Mutating a nanobody against an actinomycete HNH endonuclease

The surface this nanobody covered in the models was a helix near the C-terminus of an HNH endonuclease from Actinomycetes, together with neighbouring loops. It offered aromatic and aliphatic side chains with acidic ones close by. Every structure and binding outcome here came from computation, not from experimental measurement.

Target (possibly one domain of the protein): MNKRFCCESCQVCFNQELRRARKRGLPSQRINRAEVFARDNYTCHICLKSIEDKPVVDHLIPLALKDSPGHVWENVAAAHAYCNGSKGARVRPEDYDLYIRLSLGGSVCA

Starting nanobody: DVQLVESGGGLVQPGGSLRLSCAASESIFRFYPMAWYRQGPGEQRELVAVIFGNGITYYADSVKGRFTISRDNAKNMVYLLMSNLRPEDTAVYYCNRLNSGPWGQGTQVTVSS

Backbone model:
Amino acid sequence: MNKRFCCESCQVCFNQELRRARKRGLPSQRINRAEVFARDNYTCHICLKSIEDKPVVDHLIPLALKDSPGHVWENVAAAHAYCNGSKGARVRPEDYDLYIRLSLGGSVCA
Amino acid sequence: DVQLVESGGGLVQPGGSLRLSCAASESIFRFYPMAWYRQGPGEQRELVAVIFGNGITYYADSVKGRFTISRDNAKNMVYLLMSNLRPEDTAVYYCNRLNSGPWGQGTQVTVSS
Repeated sequence: MNKRFCCESCQVCFNQELRRARKRGLPSQRINRAEVFARDNYTCHICLKSIEDKPVVDHLIPLALKDSPGHVWENVAAAHAYCNGSKGARVRPEDYDLYIRLSLGGSVCA
Repeated sequence: DVQLVESGGGLVQPGGSLRLSCAASESIFRFYPMAWYRQGPGEQRELVAVIFGNGITYYADSVKGRFTISRDNAKNMVYLLMSNLRPEDTAVYYCNRLNSGPWGQGTQVTVSS
């Protein structure tokens, strides 16, 4: 069985999340990882500290939840890989707050 | 185009109750968090309440405990039950999805002092 590493580029691996959203019938749009990190000023939305290396994109409200807002700009934010793994598929009150803030034109730190 | 029709507003005495309704097109409603906003005379439009597709709700501090937002996904309806109304709740109330779009005409709520 041939196994390939997920990321020949970080964007290619991230595009799999678009397919996941489509399979679930959820809203989906193409999202550029670099634009998410720039929006968030490389700040992890989970621990609120700078991401110095290998940022990942987290879905605030996971795609696995029924009626998730899906793979859309307001439902993604920058995170440390470790913080994202620690959060897992859970949704925190802060994640809903951030979704609202991003929807209104705010930022991770505001 | 997105279609939003707010209704249920009216004149009510302080302490009274009203139930606002919003009919939304399926393309705007299905998966998006929906919200009620309000705008008083000479004021900026402000967020009042949010309801996510999964039923999670958030409220502005000024209405917490008095207002209840709900949705009927099968009918593409959003509701705002307003209780213990105060004169400062006087405003035109709008519904929309959280990250904006075209606005409806709103529904006027007037709480006479």

Numbering runs sequentially along each chain, without an antibody numbering scheme. At the start, the binder's CDR2 lay against the target helix around Y96 and I100, CDR3 met it near S103, and CDR1 reached the target loop holding L26 and P27. A script chose the mutations, all in the binder, and each trial was built on and compared with the incumbent, the best design up to that point.

Trial 1. F52A+Y58R changed two CDR2 aromatics. F52 had nestled among target I61, Y96, Y99 and I100, while Y58 had touched Y96 and I100 and hydrogen-bonded to the backbone of P93. The pair ranked far worse, and the variant could not be placed reliably on the target. Alanine would leave much of a hydrophobic pocket empty, but this trial could not apportion blame between the mutations.

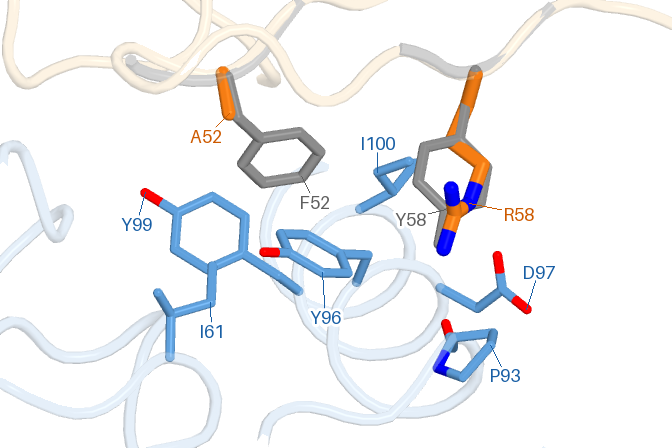
F52A+Y58R laid onto the earlier pose near target I61, Y96, D97, Y99 and I100, with old side chains gray, new ones orange and target residues blue. Throughout, dashed lines are the polar contacts of just the one model drawn; some don't hold up in repeat predictions, and the text doesn't count them.

Trial 2. F31L replaced the CDR1 ring that rested on target L26 and P27. Predicted binding was greatly reduced, and the binding geometry became uncertain. Leucine is also hydrophobic, so the loss suggested a need for phenylalanine's reach or its flat face, which stacks well on proline.

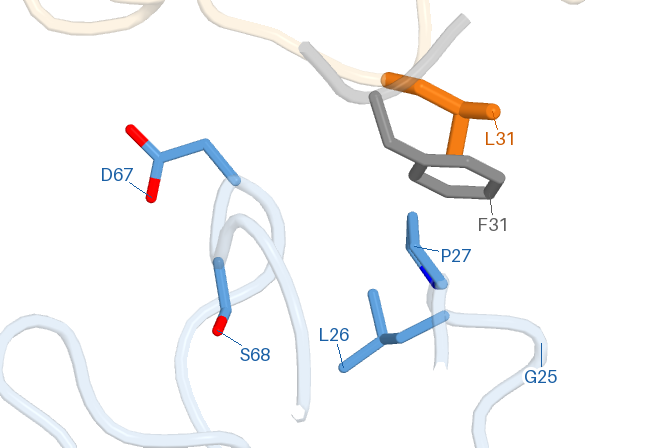
F31L beside target G25, L26 and P27.

Trial 3. I56F+N99Y altered CDR2 and CDR3 together. I56 had leaned on target Y96, and N99 had contacted S103 and hydrogen-bonded to E74. The combination was predicted to destabilize the complex severely, leaving no dependable model of the interface. Either larger side chain might have been hard to accommodate.

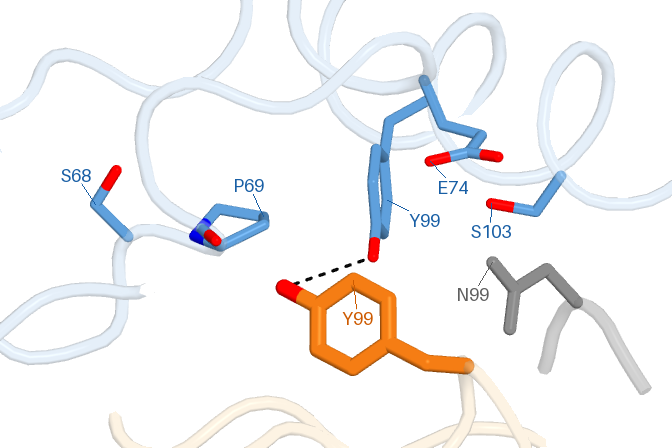
N99Y near target E74, Y99 and S103.

Trial 4. P33T swapped out the CDR1 proline lying against target Y99. It ranked far worse, with no trustworthy docking arrangement. Proline both restrains the backbone and presents a nonpolar ring to aromatics, and threonine may have fallen short in either role.

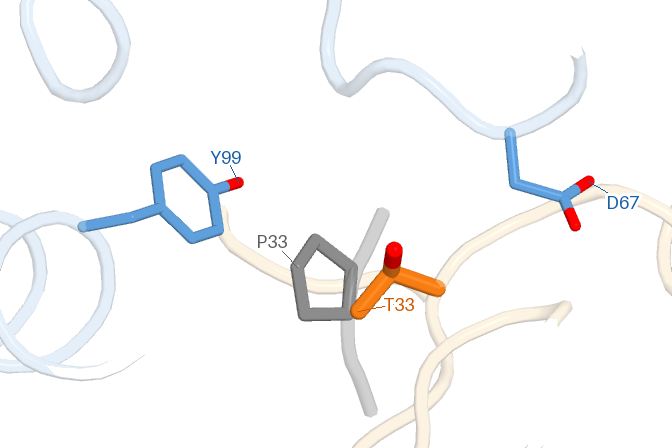
P33T with target D67 and Y99.

Trial 5. F52I put a branched aliphatic side chain where the ring had met target I61, Y96, Y99 and I100. It was predicted to impair binding heavily, and no convincing pose emerged. Hydrophobicity alone seemed insufficient: the pocket probably needed the length and shape of the ring, which would also fit trial 1.

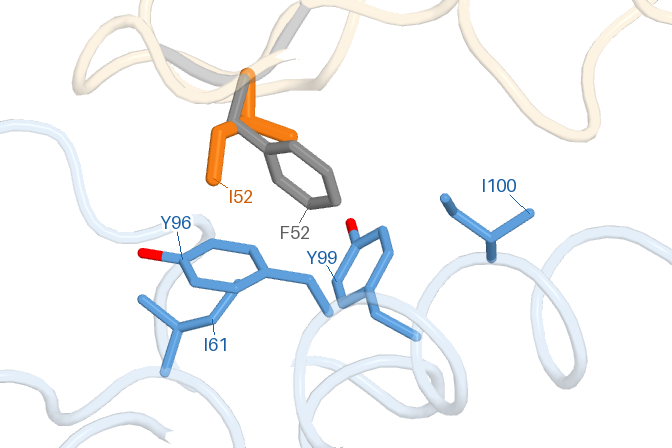
F52I laid onto the earlier pose among target I61, Y96, Y99 and I100.

Trial 6. L98Y changed the CDR3 leucine that sat against target Y99, I100 and S103. Predicted binding fell sharply, and the nanobody's placement was left in doubt. A long, rigid tyrosine may have fitted poorly where leucine tucked against the helix.

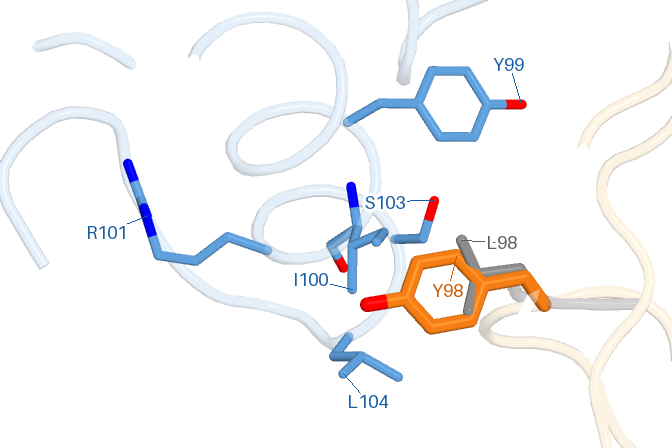
L98Y laid onto the earlier pose near target Y99, I100, S103 and L104.

Trial 7. N54G+I56F changed two CDR2 residues facing target Y96, which N54 had hydrogen-bonded and I56 had touched. The pair ranked better and became the incumbent. F56 lay against Y96, while G54 gave up the side-chain hydrogen bond and only grazed target D67. A broader aromatic contact or an easier turn through glycine could have helped, but neither mutation was tested alone. F56 was evidently acceptable in this setting, which cast some suspicion on N99Y in trial 3.

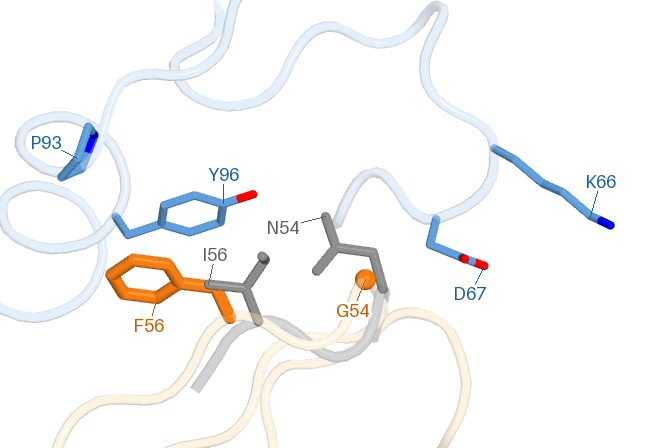
N54G+I56F with target K66, D67, P93 and Y96.

Trial 8. L98W placed tryptophan at the leucine's site on target Y99, I100 and S103. This was predicted to weaken binding greatly. W98 hydrogen-bonded to target Y99 and still met I100 and S103, and binder F56 picked up P93. However, binder F31 lost target L26 and P27, and binder Y32 lost P27. The extra bulk may have levered CDR1 off its loop, in keeping with the result for tyrosine.

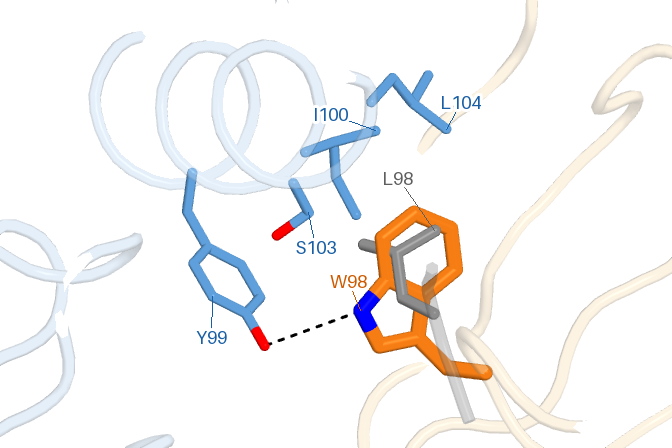
L98W beside target Y99, I100, S103 and L104.

Trial 9. Y58R, this time without F52A, replaced a tyrosine that in the incumbent rested only on target I100. Predicted binding was improved, and the mutation was carried forward. R58 formed a salt bridge with target D97 while keeping the I100 contact, and binder F56 reached P93. Arginine likely suited the spot because its aliphatic stem could cover isoleucine while its charged tip paired with aspartate. That made F52A the likelier culprit in trial 1, though the backgrounds differed.

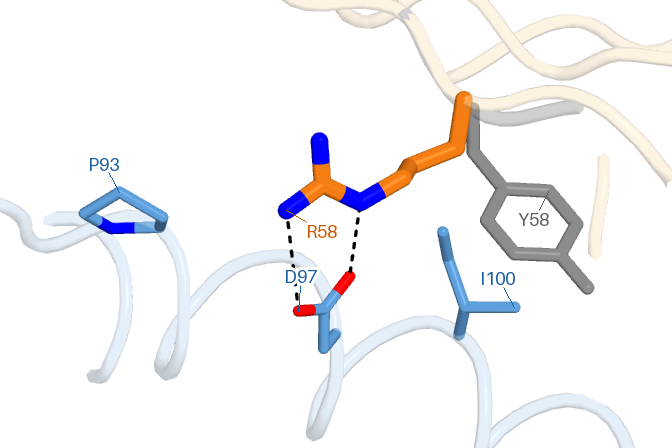
Y58R with target P93, D97 and I100.

Trial 10. N99S shortened a CDR3 asparagine that, at this stage, contacted target S103 without a hydrogen bond to E74. Predicted binding was essentially unchanged, so the incumbent stayed. The serine only brushed S103, and binder F56 lost P93. A small polar side chain was apparently enough here in this background.

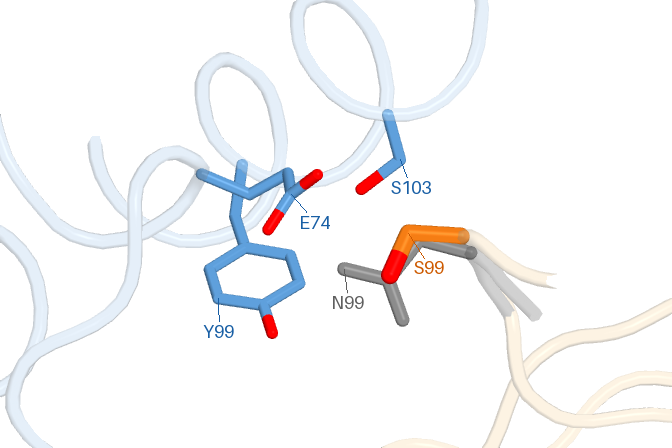
N99S near target E74, Y99 and S103.

Trial 11. R30N+G54V changed a CDR1 and a CDR2 residue, each of which had made only glancing contact with target D67. The variant ranked worse. N30 remained at the fringe of D67, while V54 pressed against D67 and Y96, so added contact brought no net gain. A branched side chain might have strained the CDR2 turn, or removing a positive charge near an aspartate might have cost something; the two could not be separated.

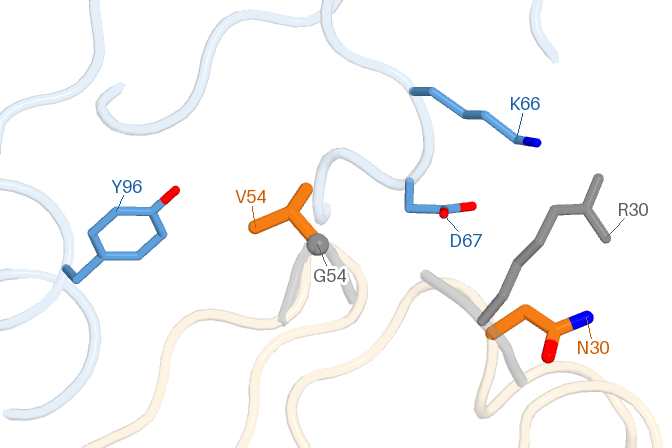
R30N+G54V with target K66, D67 and Y96.

Trial 12. N99L exchanged the amide next to target S103 for a hydrocarbon of similar size. It was predicted to destabilize the complex substantially. The nanobody shifted on the target, L99 found no consistent partner, and binder F56 lost P93. Since serine had been tolerated, the loss of polarity looked like a plausible cause.

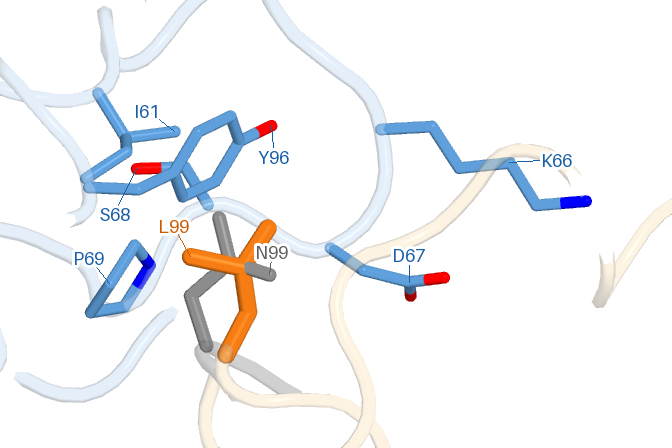
N99L, with the old binder laid onto the new pose, near target I61, K66, D67, S68, P69 and Y96.

Trial 13. G53A added a methyl group to a CDR2 glycine that skimmed target D67. It was predicted to strengthen binding, and this design took over as incumbent. A53 itself touched K66 and D67 only lightly, but its neighbours changed: the backbone of binder G54 hydrogen-bonded to D67, and F52 also met D67. Binder F31 gained target G25, although F56 lost P93. Alanine probably worked indirectly, restricting the loop to a shape that presented its backbone to the target.

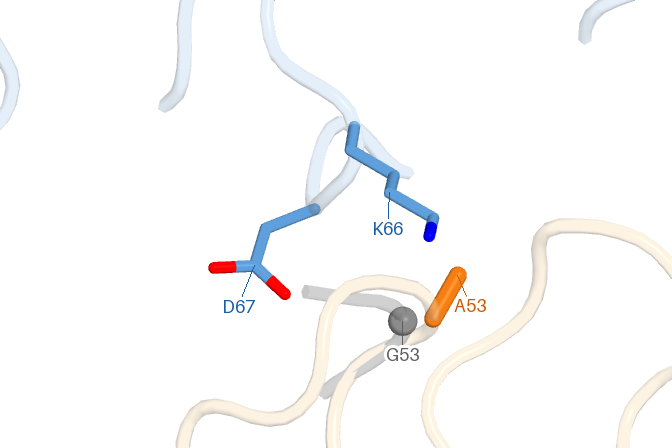
G53A beside target K66 and D67.

Trial 14. N99L was tried again on the new incumbent, where N99 both touched target S103 and hydrogen-bonded to E74. It ranked far worse. Leucine kept the S103 contact but could not bond to E74, and binder P33 lost a contact with target P69. The result supported the idea that a purely nonpolar group was ill suited beside this glutamate.

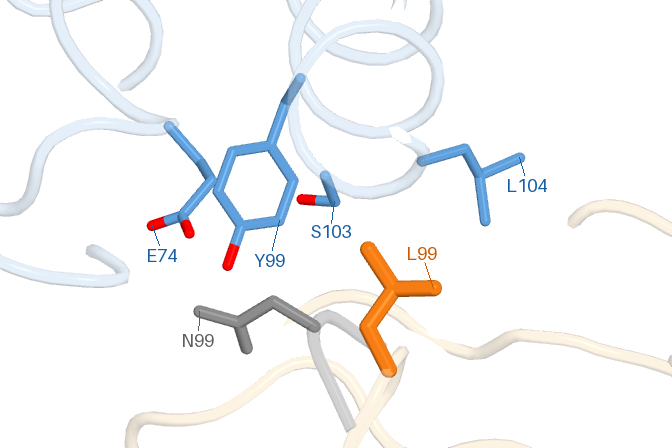
N99L with target E74, Y99, S103 and L104.

Trial 15. G54R put arginine at the glycine whose backbone hydrogen-bonded to target D67. Predicted binding was drastically reduced, and the complex could not be modelled with confidence. A nearby aspartate was thus no guarantee that a positive charge would help. The turn may have lacked room or preferred glycine's backbone freedom, which would fit the valine variant too, although the original asparagine had been workable.

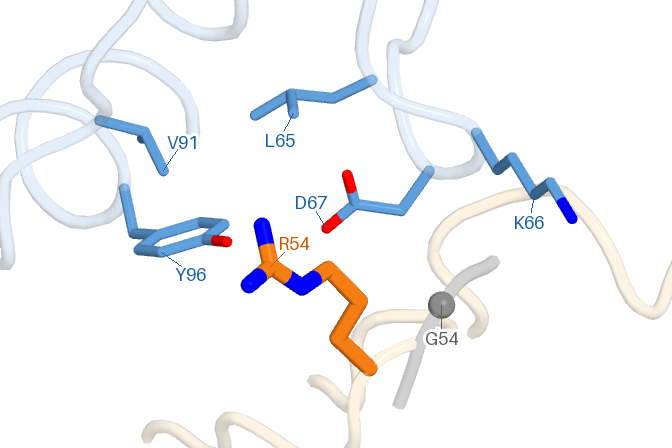
G54R near target K66, D67 and Y96.

Trial 16. P33K replaced the proline that now contacted both target P69 and Y99. It was predicted to impair binding severely and yielded no reliable bound structure. Lysine would bring a long, charged chain into a largely nonpolar spot. With threonine also faring badly, proline's compact ring or its rigidity seemed important.

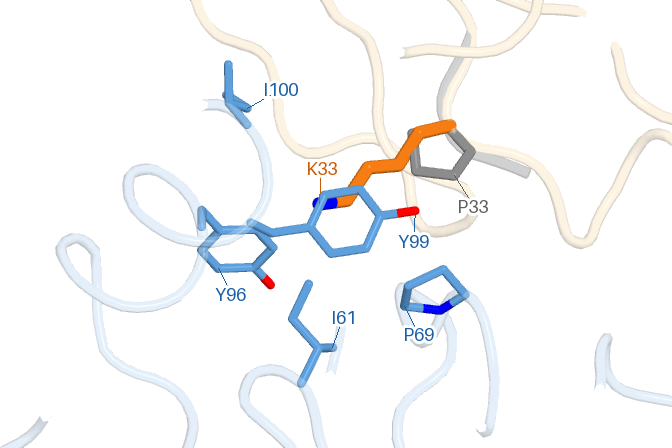
P33K laid onto the earlier pose among target I61, P69, Y96, Y99 and I100.

Trial 17. N99Y, now by itself, replaced the asparagine that bonded to target E74 and touched S103. It ranked worse, though the drop was less severe than with leucine. The tyrosine retained S103 but made no hydrogen bond to E74. Farther away, binder F31 lost target G25, and the backbones of binder G54 and G55 lost their hydrogen bonds to D67. The large ring may have nudged the whole nanobody, so a polar hydroxyl apparently could not make up for its size.

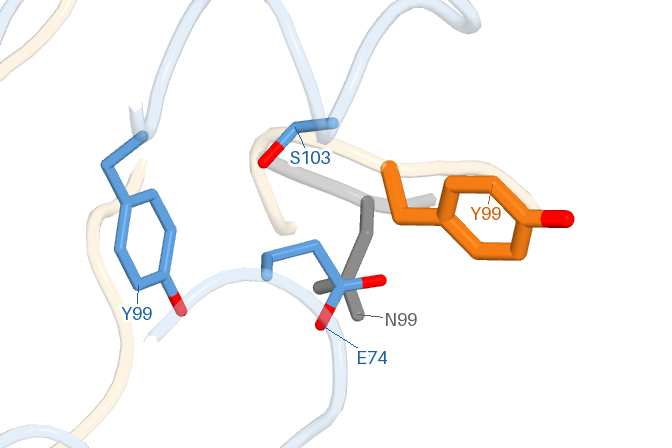
N99Y beside target E74, Y99 and S103.

The best design overall was the one from trial 13, carrying G53A+N54G+I56F+Y58R. It ranked far better than the starting nanobody, and its interface was predicted with confidence.

Final nanobody: DVQLVESGGGLVQPGGSLRLSCAASESIFRFYPMAWYRQGPGEQRELVAVIFAGGFTRYADSVKGRFTISRDNAKNMVYLLMSNLRPEDTAVYYCNRLNSGPWGQGTQVTVSS

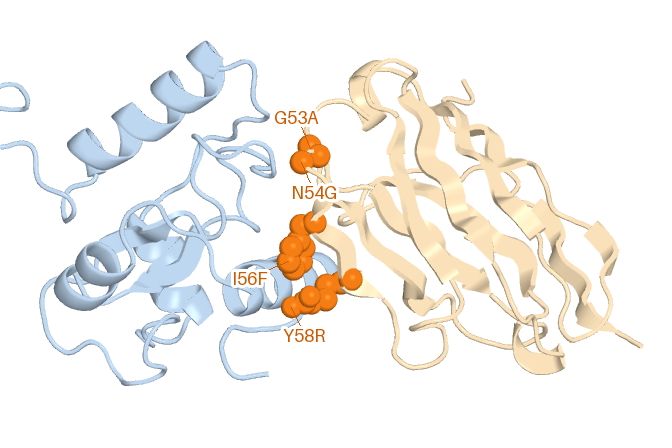
The whole final complex, with the target pale blue, the binder pale orange and side chains that differ from the start as orange spheres.

For this target, the predictions favored a closely fitted hydrophobic core. Binder F52 filled the space among target I61, Y96, Y99 and I100, with binder V50 on I100 and L98 along Y99, I100 and S103. In CDR1, the preferred residues were phenylalanine at 31, joining Y32 on the target loop around P27, and proline at 33, against target P69 and Y99.

Around that core, the predictions favored arginine at binder 58 for target D97, and alanine at 53 followed by G54 and G55, whose backbones bonded to target D67. Phenylalanine at 56 covered target Y96, though its benefit was seen only together with N54G. Binder position 99 did best with a small polar side chain near target E74 and S103: asparagine, or serine in the one background tested.

The changes to avoid, by these predictions, were aliphatic replacements for binder F31 or F52, loss of P33, aromatics at 98, bulky side chains at 54, and leucine or tyrosine at 99. A new local contact was worth little when it came at the expense of contacts elsewhere on the interface.